The starting design is an antibody Fv that lays its CDR-H3 loop along a strand of its target, an Smr domain-containing protein from Candidatus Terrybacteria. All structures and outcomes here are computed predictions, and real binding may differ.

Target sequence: MAITKAEILGRLTQDQEAAASALEATIDAEIRRNYVGRELVVTISHWPHERIRQELERRYREAGWILSFHSDQRDGSWITVS

Starting design: VH: QVQLQESGPGLVKPSETLSLTCTVSGGSISSKRYYWGWIRQPPGKGLEWIGSIHVSGNADYNPSLKSRVTISVDTSKNQFSLKMNSMTAADTAVYYCARLLRIILFESNGPTLSYIQYWGQGTLVTVSS VL: QSALTQPPSVSGAPGQRVAISCTGSSANIGADYAVHWYQQLPRTAPKLLIYGNNKRPSGVPDRFSGSQSGTSASLVITGLQPEDEADYFCQSYDDSLGTYVFGTGTKVTVL

Predicted complex (target, then binder):
């Protein structure tokens, strides 16, 4: 059965999945180390592809977190976790 | 052009409380992006981390000092402060305030923790009777 | 015992290469905690030189470079200049102590 156009458009590539998993592991480590019931703020060195951000937001929401990606011309890029 | 300036007493008696203030100019302490910290350097010795705070109230303290240290933020004055109780001669040091970033590096698998982006000028605090 | 150990001093002539080691353990650098470097010119506050092992902030010359391997890190200065005469400190985090730790400091002398 041929793969659908929707399946291709709706999922991460292998490289995107590897990047998402690596960032997830780092965010988990930050949470374990630094979350004390108050919002965490962490700068990120690159702005991830939209699909990676959407997938990570979904994964953390399913785990009971609010992960948000932020960008500002003055302040650069960061995430918040609460 | 963020600038940080420490202010407070240069002389503190033993057992008393040190109170220092850091005034931030050229930037806002209300920014959610940055952490605000204190580091000290005893004369002729190395640097020692004291602690940091985020505007949300999230604070991190050196465990060896935690029982006697409080860091707080005053957003209306664009300032943050350090209080340290029960001062002794061993607490004589230059005290620096600092703006910190916590960063995740995509090319690294390790945790990324705070680093000091900008240091204040430093203020000498002597503990003497 | 300091968690991060540096040589007390290194020296070089103008134009030469010097390297400063920062020796840690499995509780800090060996646990993949990033290493940051600071330069402190005489009678001034420290200044950020390298962050995240090998990244230079804007305004830091490319003759400064950092690296990390195993439980140690290194700061290299190539094309040594007279204005590089300063104290240099590494910084990381230590799981055993539960806090950020600084290296013992290295004085660089330009001959």
């Amino acid at each position: 059965m041929a793969i659908t156009k929707a399946e291709i458009l709706g999922r991460l590539t292998q490289d995107q999945e590897a990047a998402a998993s690596a960032l997830e592991a780092t965010i988990d480590a930050e949470i374990r180390r630094n979350y004390v019931g108050r919002e965490l703020v962490v700068t990120i060195s690159h702005w991830p592809h939209e699909r990676i951000r959407q997938e990570l937001e979904r994964r953390y929401r399913e785990a009971g977190w609010i992960l948000s990606f932020h960008s500002d011309q003055r302040d650069g890029s960061w995430i918040t976790v609460s | 052009q963020v600038q940080l300036q420490e202010s407070g007493p240069g002389l503190v008696k033993p057992s008393e409380t040190l109170s220092l203030t850091c005034t931030v100019s050229g930037g806002s302490i209300s920014s959610k992006r940055y952490y605000w910290g204190w580091i000290r350097q005893p004369p002729g010795k190395g640097l020692e981390w004291i602690g940091s705070i985020h505007v949300s109230g999230n604070a991190d303290y050196n465990p060896s000092l935690k029982s006697r240290v409080t860091i707080s933020v005053d957003t209306s004055k664009n300032q943050f402060s350090l209080k340290m109780n029960s001062m002794t001669a061993a607490d004589t040091a230059v005290y620096y305030c600092a703006r910190l970033l916590r960063i995740i590096l995509f090319e690294s698998n390790g945790p990324t923790l705070s680093y000091i982006q900008y240091w204040g000028q430093g203020t000498l605090v002597t503990v003497s009777s | 015992q300091s968690a991060l150990t540096q040589p007390p001093s290194v020296s070089g002539a103008p134009g030469q290469r010097v390297a400063i080691s920062c020796t840690g353990s499995s509780a800090n650098i060996g646990a993949d905690y990033a290493v940051h470097w600071y330069q402190q010119l005489p009678r001034t506050a420290p200044k950020l030189l390298i962050y995240g092992n090998n990244k230079r902030p804007s305004g830091v010359p490319d003759r400064f470079s950092g690296s990390q391997s195993g439980t140690s890190a290194s700061l290299v200065i190539t094309g040594l200049q007279p204005e590089d005469e300063a104290d240099y400190f590494c910084q990381s985090y230590d799981d055993s102590l539960g806090t950020y730790v600084f290296g013992t400091g290295t004085k660089v002398t330009v001959l």

Antibody residues carry H: (heavy) or L: (light), and target residues have no prefix. Numbering runs sequentially along each chain.

H:Arg102, H:Ile104 and H:Phe106 make backbone hydrogen bonds to the strand at Thr43 and Ser45, and the latter two also pack against helical Leu23. CDR-H1 and CDR-H2 meet Val41, while CDR-L3 reaches the target's Arg33. Each mutant is made from, and compared with, the best design so far, called the template.

## Mutant 1: H:R33Y

H:Arg33 hydrogen-bonds to Thr43 and the Asp75 backbone, and lies against Asp75 and Gly76. What happens with tyrosine in its place?

Computed binding goes down, and the template stays. The mutant cannot be placed reliably on the target, but a rigid, neutral ring may suit this acidic loop less than flexible, positive arginine.

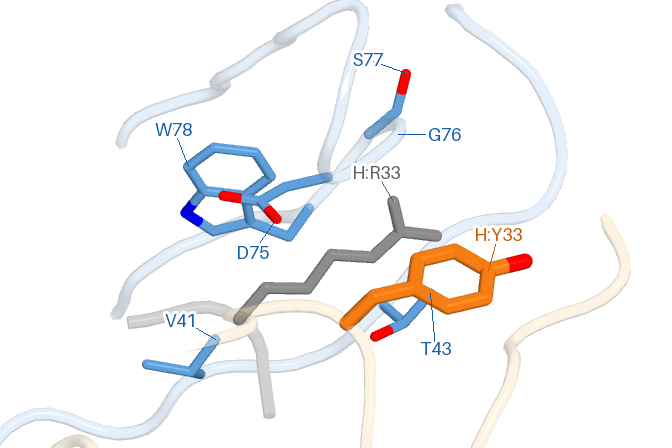
H:R33Y near Thr43, Asp75 and Gly76, with the old side chain gray, the new one orange and target residues blue. Throughout, dashed lines are the polar contacts of just the one model drawn; the text counts only contacts that most of the models share.

## Mutant 2: H:R102N

H:Arg102 forms a salt bridge with Glu30 and bonds to Thr43 through its backbone. How does asparagine fare here?

It lowers computed binding and is dropped. Its contacts are uncertain, though the loss of arginine's reach or charge is a plausible cause.

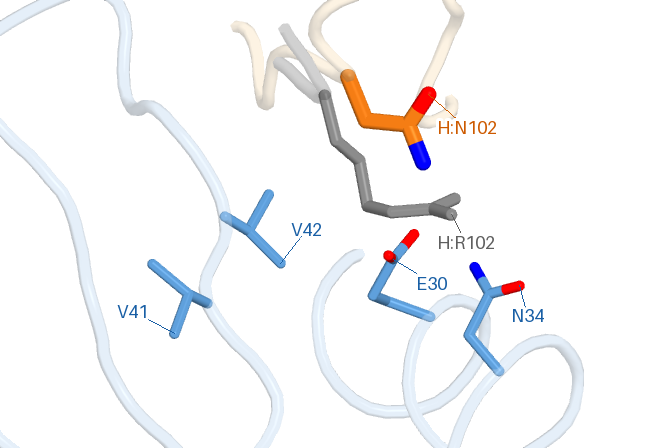
H:R102N with Glu30, Asn34, Val41 and Val42.

## Mutant 3: H:I103F

H:Ile103 rests on Thr43 and Ser45. What does the larger phenylalanine do?

Computed binding falls, so isoleucine remains. No dependable arrangement emerges; the ring may be too bulky to lie across these small strand residues.

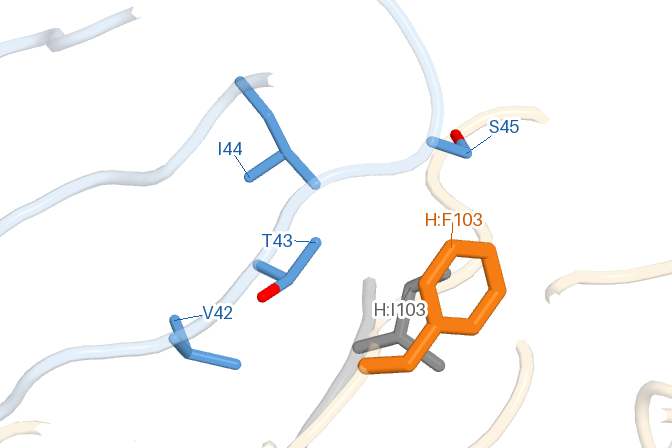
H:I103F beside the stretch from Val42 to Ser45.

## Mutant 4: H:I103V

Valine keeps the branching of H:Ile103 but offers Thr43 and Ser45 one carbon less. Which way does computed binding move?

It goes down, leaving the template unchanged. The new contacts are unresolved, but with both larger and smaller replacements faring worse, isoleucine's size seems well matched to this spot.

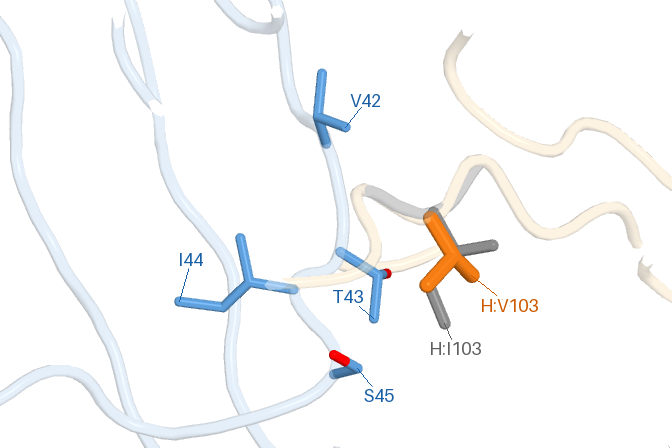
H:I103V with Val42, Thr43, Ile44 and Ser45.

## Mutant 5: H:L105K

H:Leu105 only grazes Ser45. What follows when it becomes a charged lysine?

Computed binding drops, and the substitution is discarded. The modelled complex is too uncertain to show why. A hydrophobic side chain here may help shape the loop between H:Ile104 and H:Phe106.

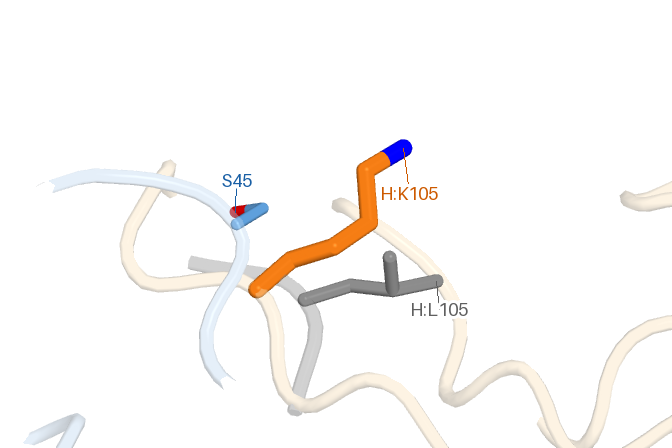
H:L105K next to Ser45.

## Mutant 6: H:R102T

Threonine, a residue common in strands, replaces H:Arg102, which pairs with Thr43 and reaches Glu30. What is the effect?

Down goes computed binding, so arginine is retained. The mutant's placement is unclear, but a liking for strands apparently does not make up for losing a long, charged side chain.

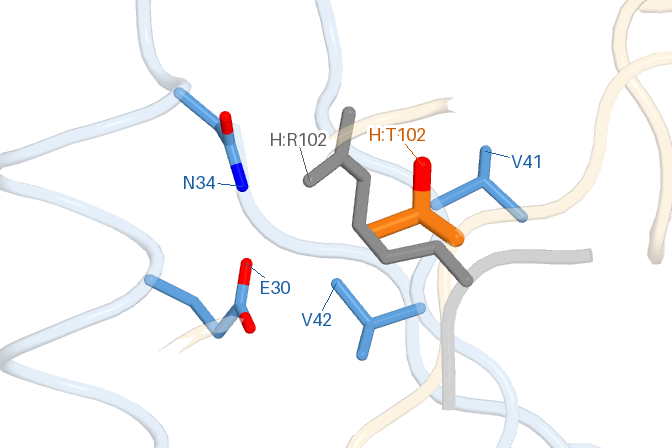
H:R102T near Glu30, Asn34, Val41 and Val42.

## Mutant 7: L:Y93H

L:Tyr93 hydrogen-bonds to the target's Arg33 and packs against it. How does histidine compare?

Computed binding goes up, and this mutant becomes the template. Histidine only brushes Arg33, while H:Ile103 gains contact with Ile44. The smaller ring may let CDR-H3 settle more closely on the strand.

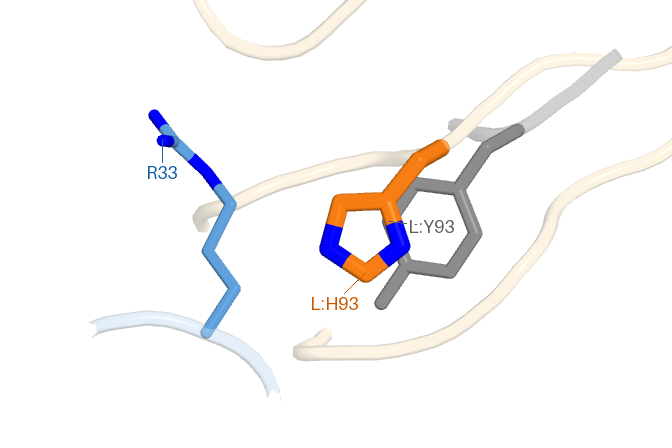
L:Y93H beside the target's Arg33.

## Mutant 8: H:R102G

In this template, H:Arg102 contacts the target only through a backbone bond with Thr43. What if glycine removes its side chain?

Computed binding goes down sharply, and the template is unchanged. Although no trustworthy pose is available, glycine probably loosens a backbone that must align with the strand. The earlier salt bridge seems to be only part of arginine's value.

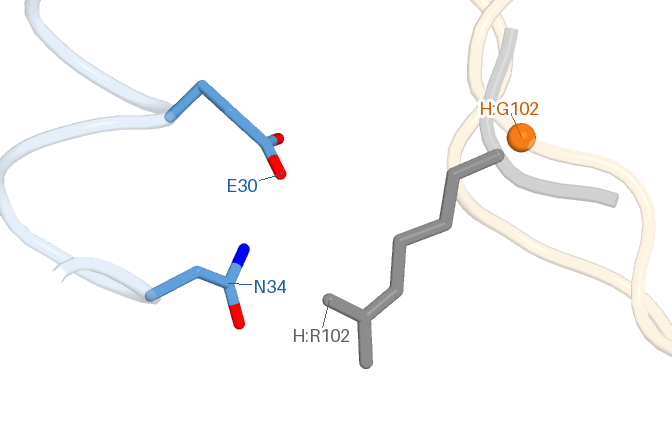
H:R102G, laid onto the template's pose, with Glu30 and Asn34.

## Mutant 9: H:N58S

H:Asn58, in CDR-H2, now hydrogen-bonds to the backbone of Glu39. What comes of shortening it to serine?

The substitution raises computed binding and is carried forward. Serine keeps the bond, and H:Leu101 gains packing against Thr43. A shorter polar group may allow a closer approach to this target loop.

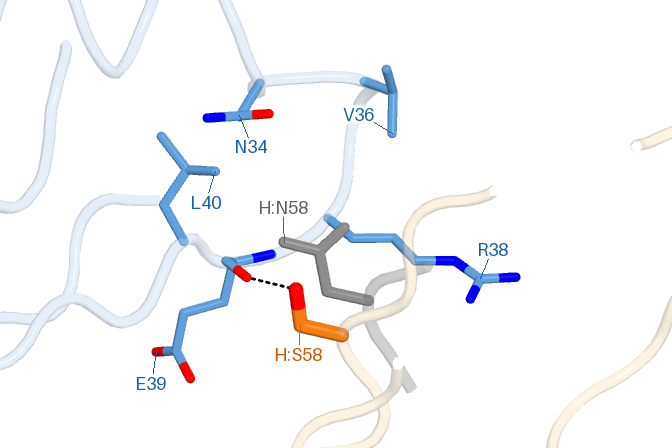
H:N58S with Arg38, Glu39 and Leu40.

## Mutant 10: L:A34G

L:Ala34, in CDR-L1, has no consistent contact with the target. Does changing it to glycine matter?

Computed binding falls steeply, so alanine stays. Glycine makes no steady contact either, and H:Tyr35 gains packing on Val41, so the contacts do not explain the loss. Alanine's methyl group may support the antibody's own loops.

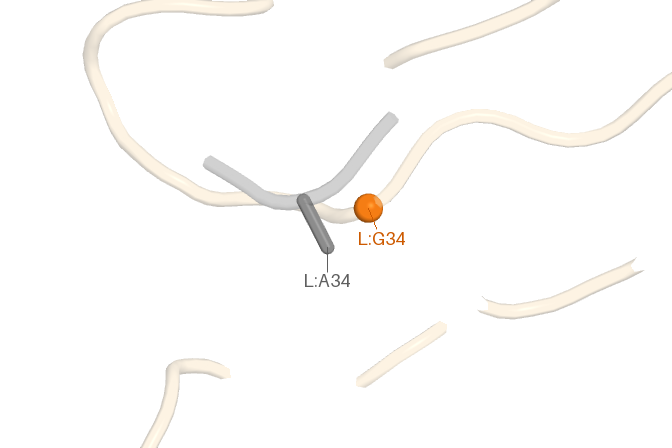
L:A34G, with no target residue close enough to be drawn.

## Mutant 11: H:Y35K

H:Tyr35 hydrogen-bonds to the Val41 backbone. How does lysine, another hydrogen-bond donor, perform?

A large drop in computed binding rules it out. Where lysine would sit is uncertain, but tyrosine's ring probably holds its donor at the strand's edge as a flexible chain cannot.

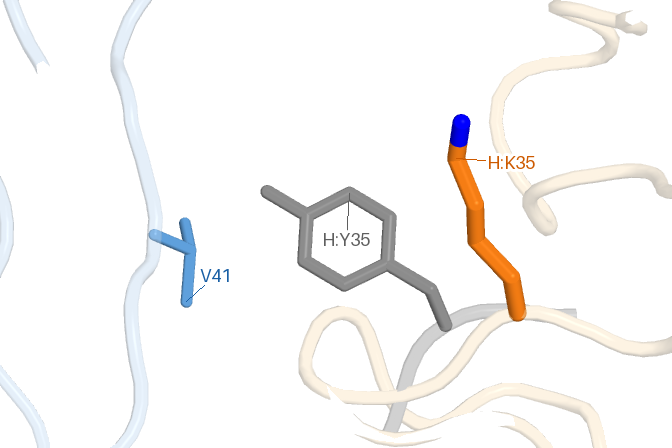
H:Y35K next to Val41.

## Mutant 12: H:L105I

H:Leu105 still makes only glancing contact with Ser45. What does its isomer isoleucine bring?

Computed binding rises, making this the new template. The Ser45 contact stays marginal, but H:Phe106 now packs against Ile44, and H:Tyr35 against Val41. Isoleucine remains hydrophobic and branches nearer the backbone, which may steady the extended loop.

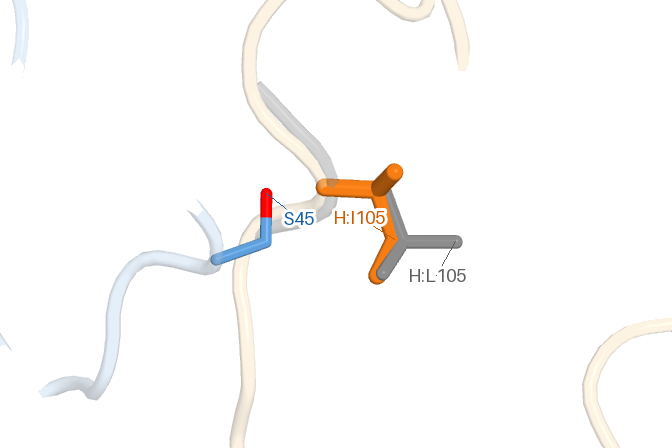
H:L105I beside Ser45.

## Mutant 13: L:H93Y

L:His93 now rests against the target's Arg33. What happens if tyrosine returns in this altered template?

Computed binding goes far down, and histidine is kept. The mutant's contacts cannot be read with confidence, yet both directions of the swap favor histidine, perhaps because tyrosine's bulk hinders seating elsewhere.

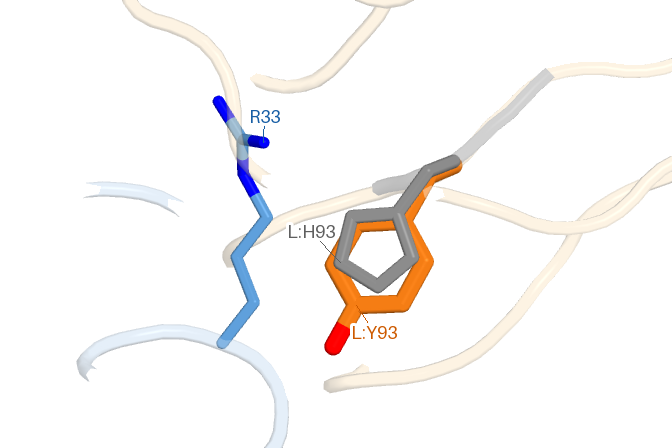
L:H93Y, laid onto the template's pose, with the target's Arg33.

## Mutant 14: H:I104L

H:Ile104 sits among Leu23, Thr26, Val42 and Ile44, its backbone paired with Thr43 and Ser45. How does leucine do in the same place?

It sends computed binding down markedly and is not adopted. The backbone bonds survive, but the Leu23 contact goes, as does packing of H:Tyr35 on Val41, H:Ile103 on Ile44 and H:Phe106 on Ala19. New contacts from H:Arg33 to Asp75, H:Arg102 to Glu30 and H:Glu107 to His46 do not compensate. The exact fit between helix and strand seems to matter more.

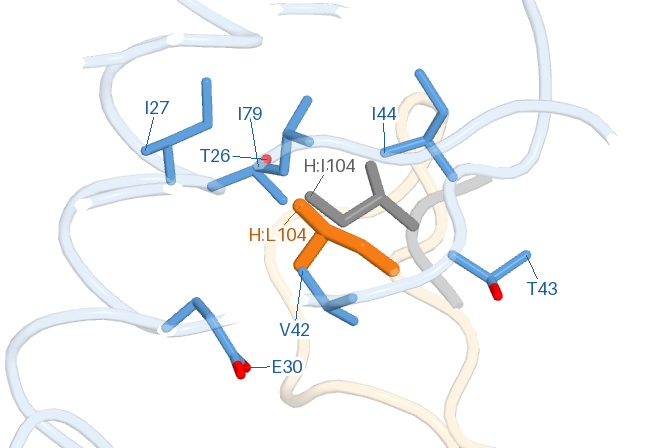
H:I104L among Thr26, Ile27, Val42 and Ile44.

## Mutant 15: H:I104W

What if tryptophan takes the place of H:Ile104, between Leu23 and Thr26 on the helix and Val42 and Ile44 on the strand?

Computed binding drops heavily, and isoleucine stays. The prediction settles on no clear complex; the double ring is probably too large for this groove.

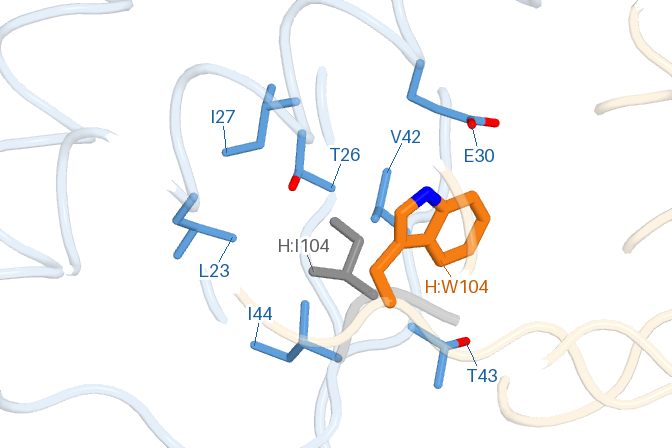
H:I104W with Leu23, Thr26, Val42 and Ile44.

## The best design

The best design combines L:Y93H, H:N58S and H:L105I. Its computed binding is far above that of the start, and its interface is predicted with moderate confidence.

Final design: VH: QVQLQESGPGLVKPSETLSLTCTVSGGSISSKRYYWGWIRQPPGKGLEWIGSIHVSGSADYNPSLKSRVTISVDTSKNQFSLKMNSMTAADTAVYYCARLLRIIIFESNGPTLSYIQYWGQGTLVTVSS VL: QSALTQPPSVSGAPGQRVAISCTGSSANIGADYAVHWYQQLPRTAPKLLIYGNNKRPSGVPDRFSGSQSGTSASLVITGLQPEDEADYFCQSHDDSLGTYVFGTGTKVTVL

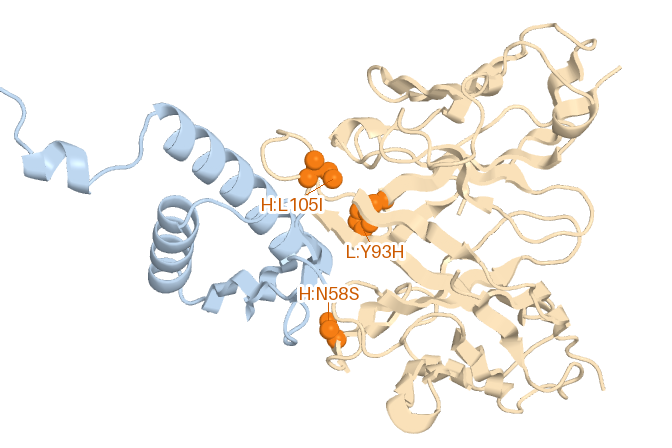
The whole final complex, with the target pale blue, the binder pale orange and side chains that differ from the start as orange spheres.

## What this target wants

The predictions favor a CDR-H3 that pairs its backbone with Thr43 and Ser45 and fills the neighboring hydrophobic groove with H:Ile104. H:Phe106, never varied, extends that packing to Ala19, Pro48 and Ile52. Isoleucine is also preferred at H:103 and H:105, and long, charged arginine at H:102.

Around this core, they favor positive H:Arg33 near Asp75, aromatic H:Tyr35 at Val41, small polar H:Ser58 at Glu39 and compact L:His93 against the target's Arg33. They argue against reshaping H:Ile103 or H:Ile104, shortening H:Arg102, lysine at H:35 or H:105, and tyrosine at H:33 or L:93. Glycine at L:34 is also disfavored, even though that position has no steady contact with the target.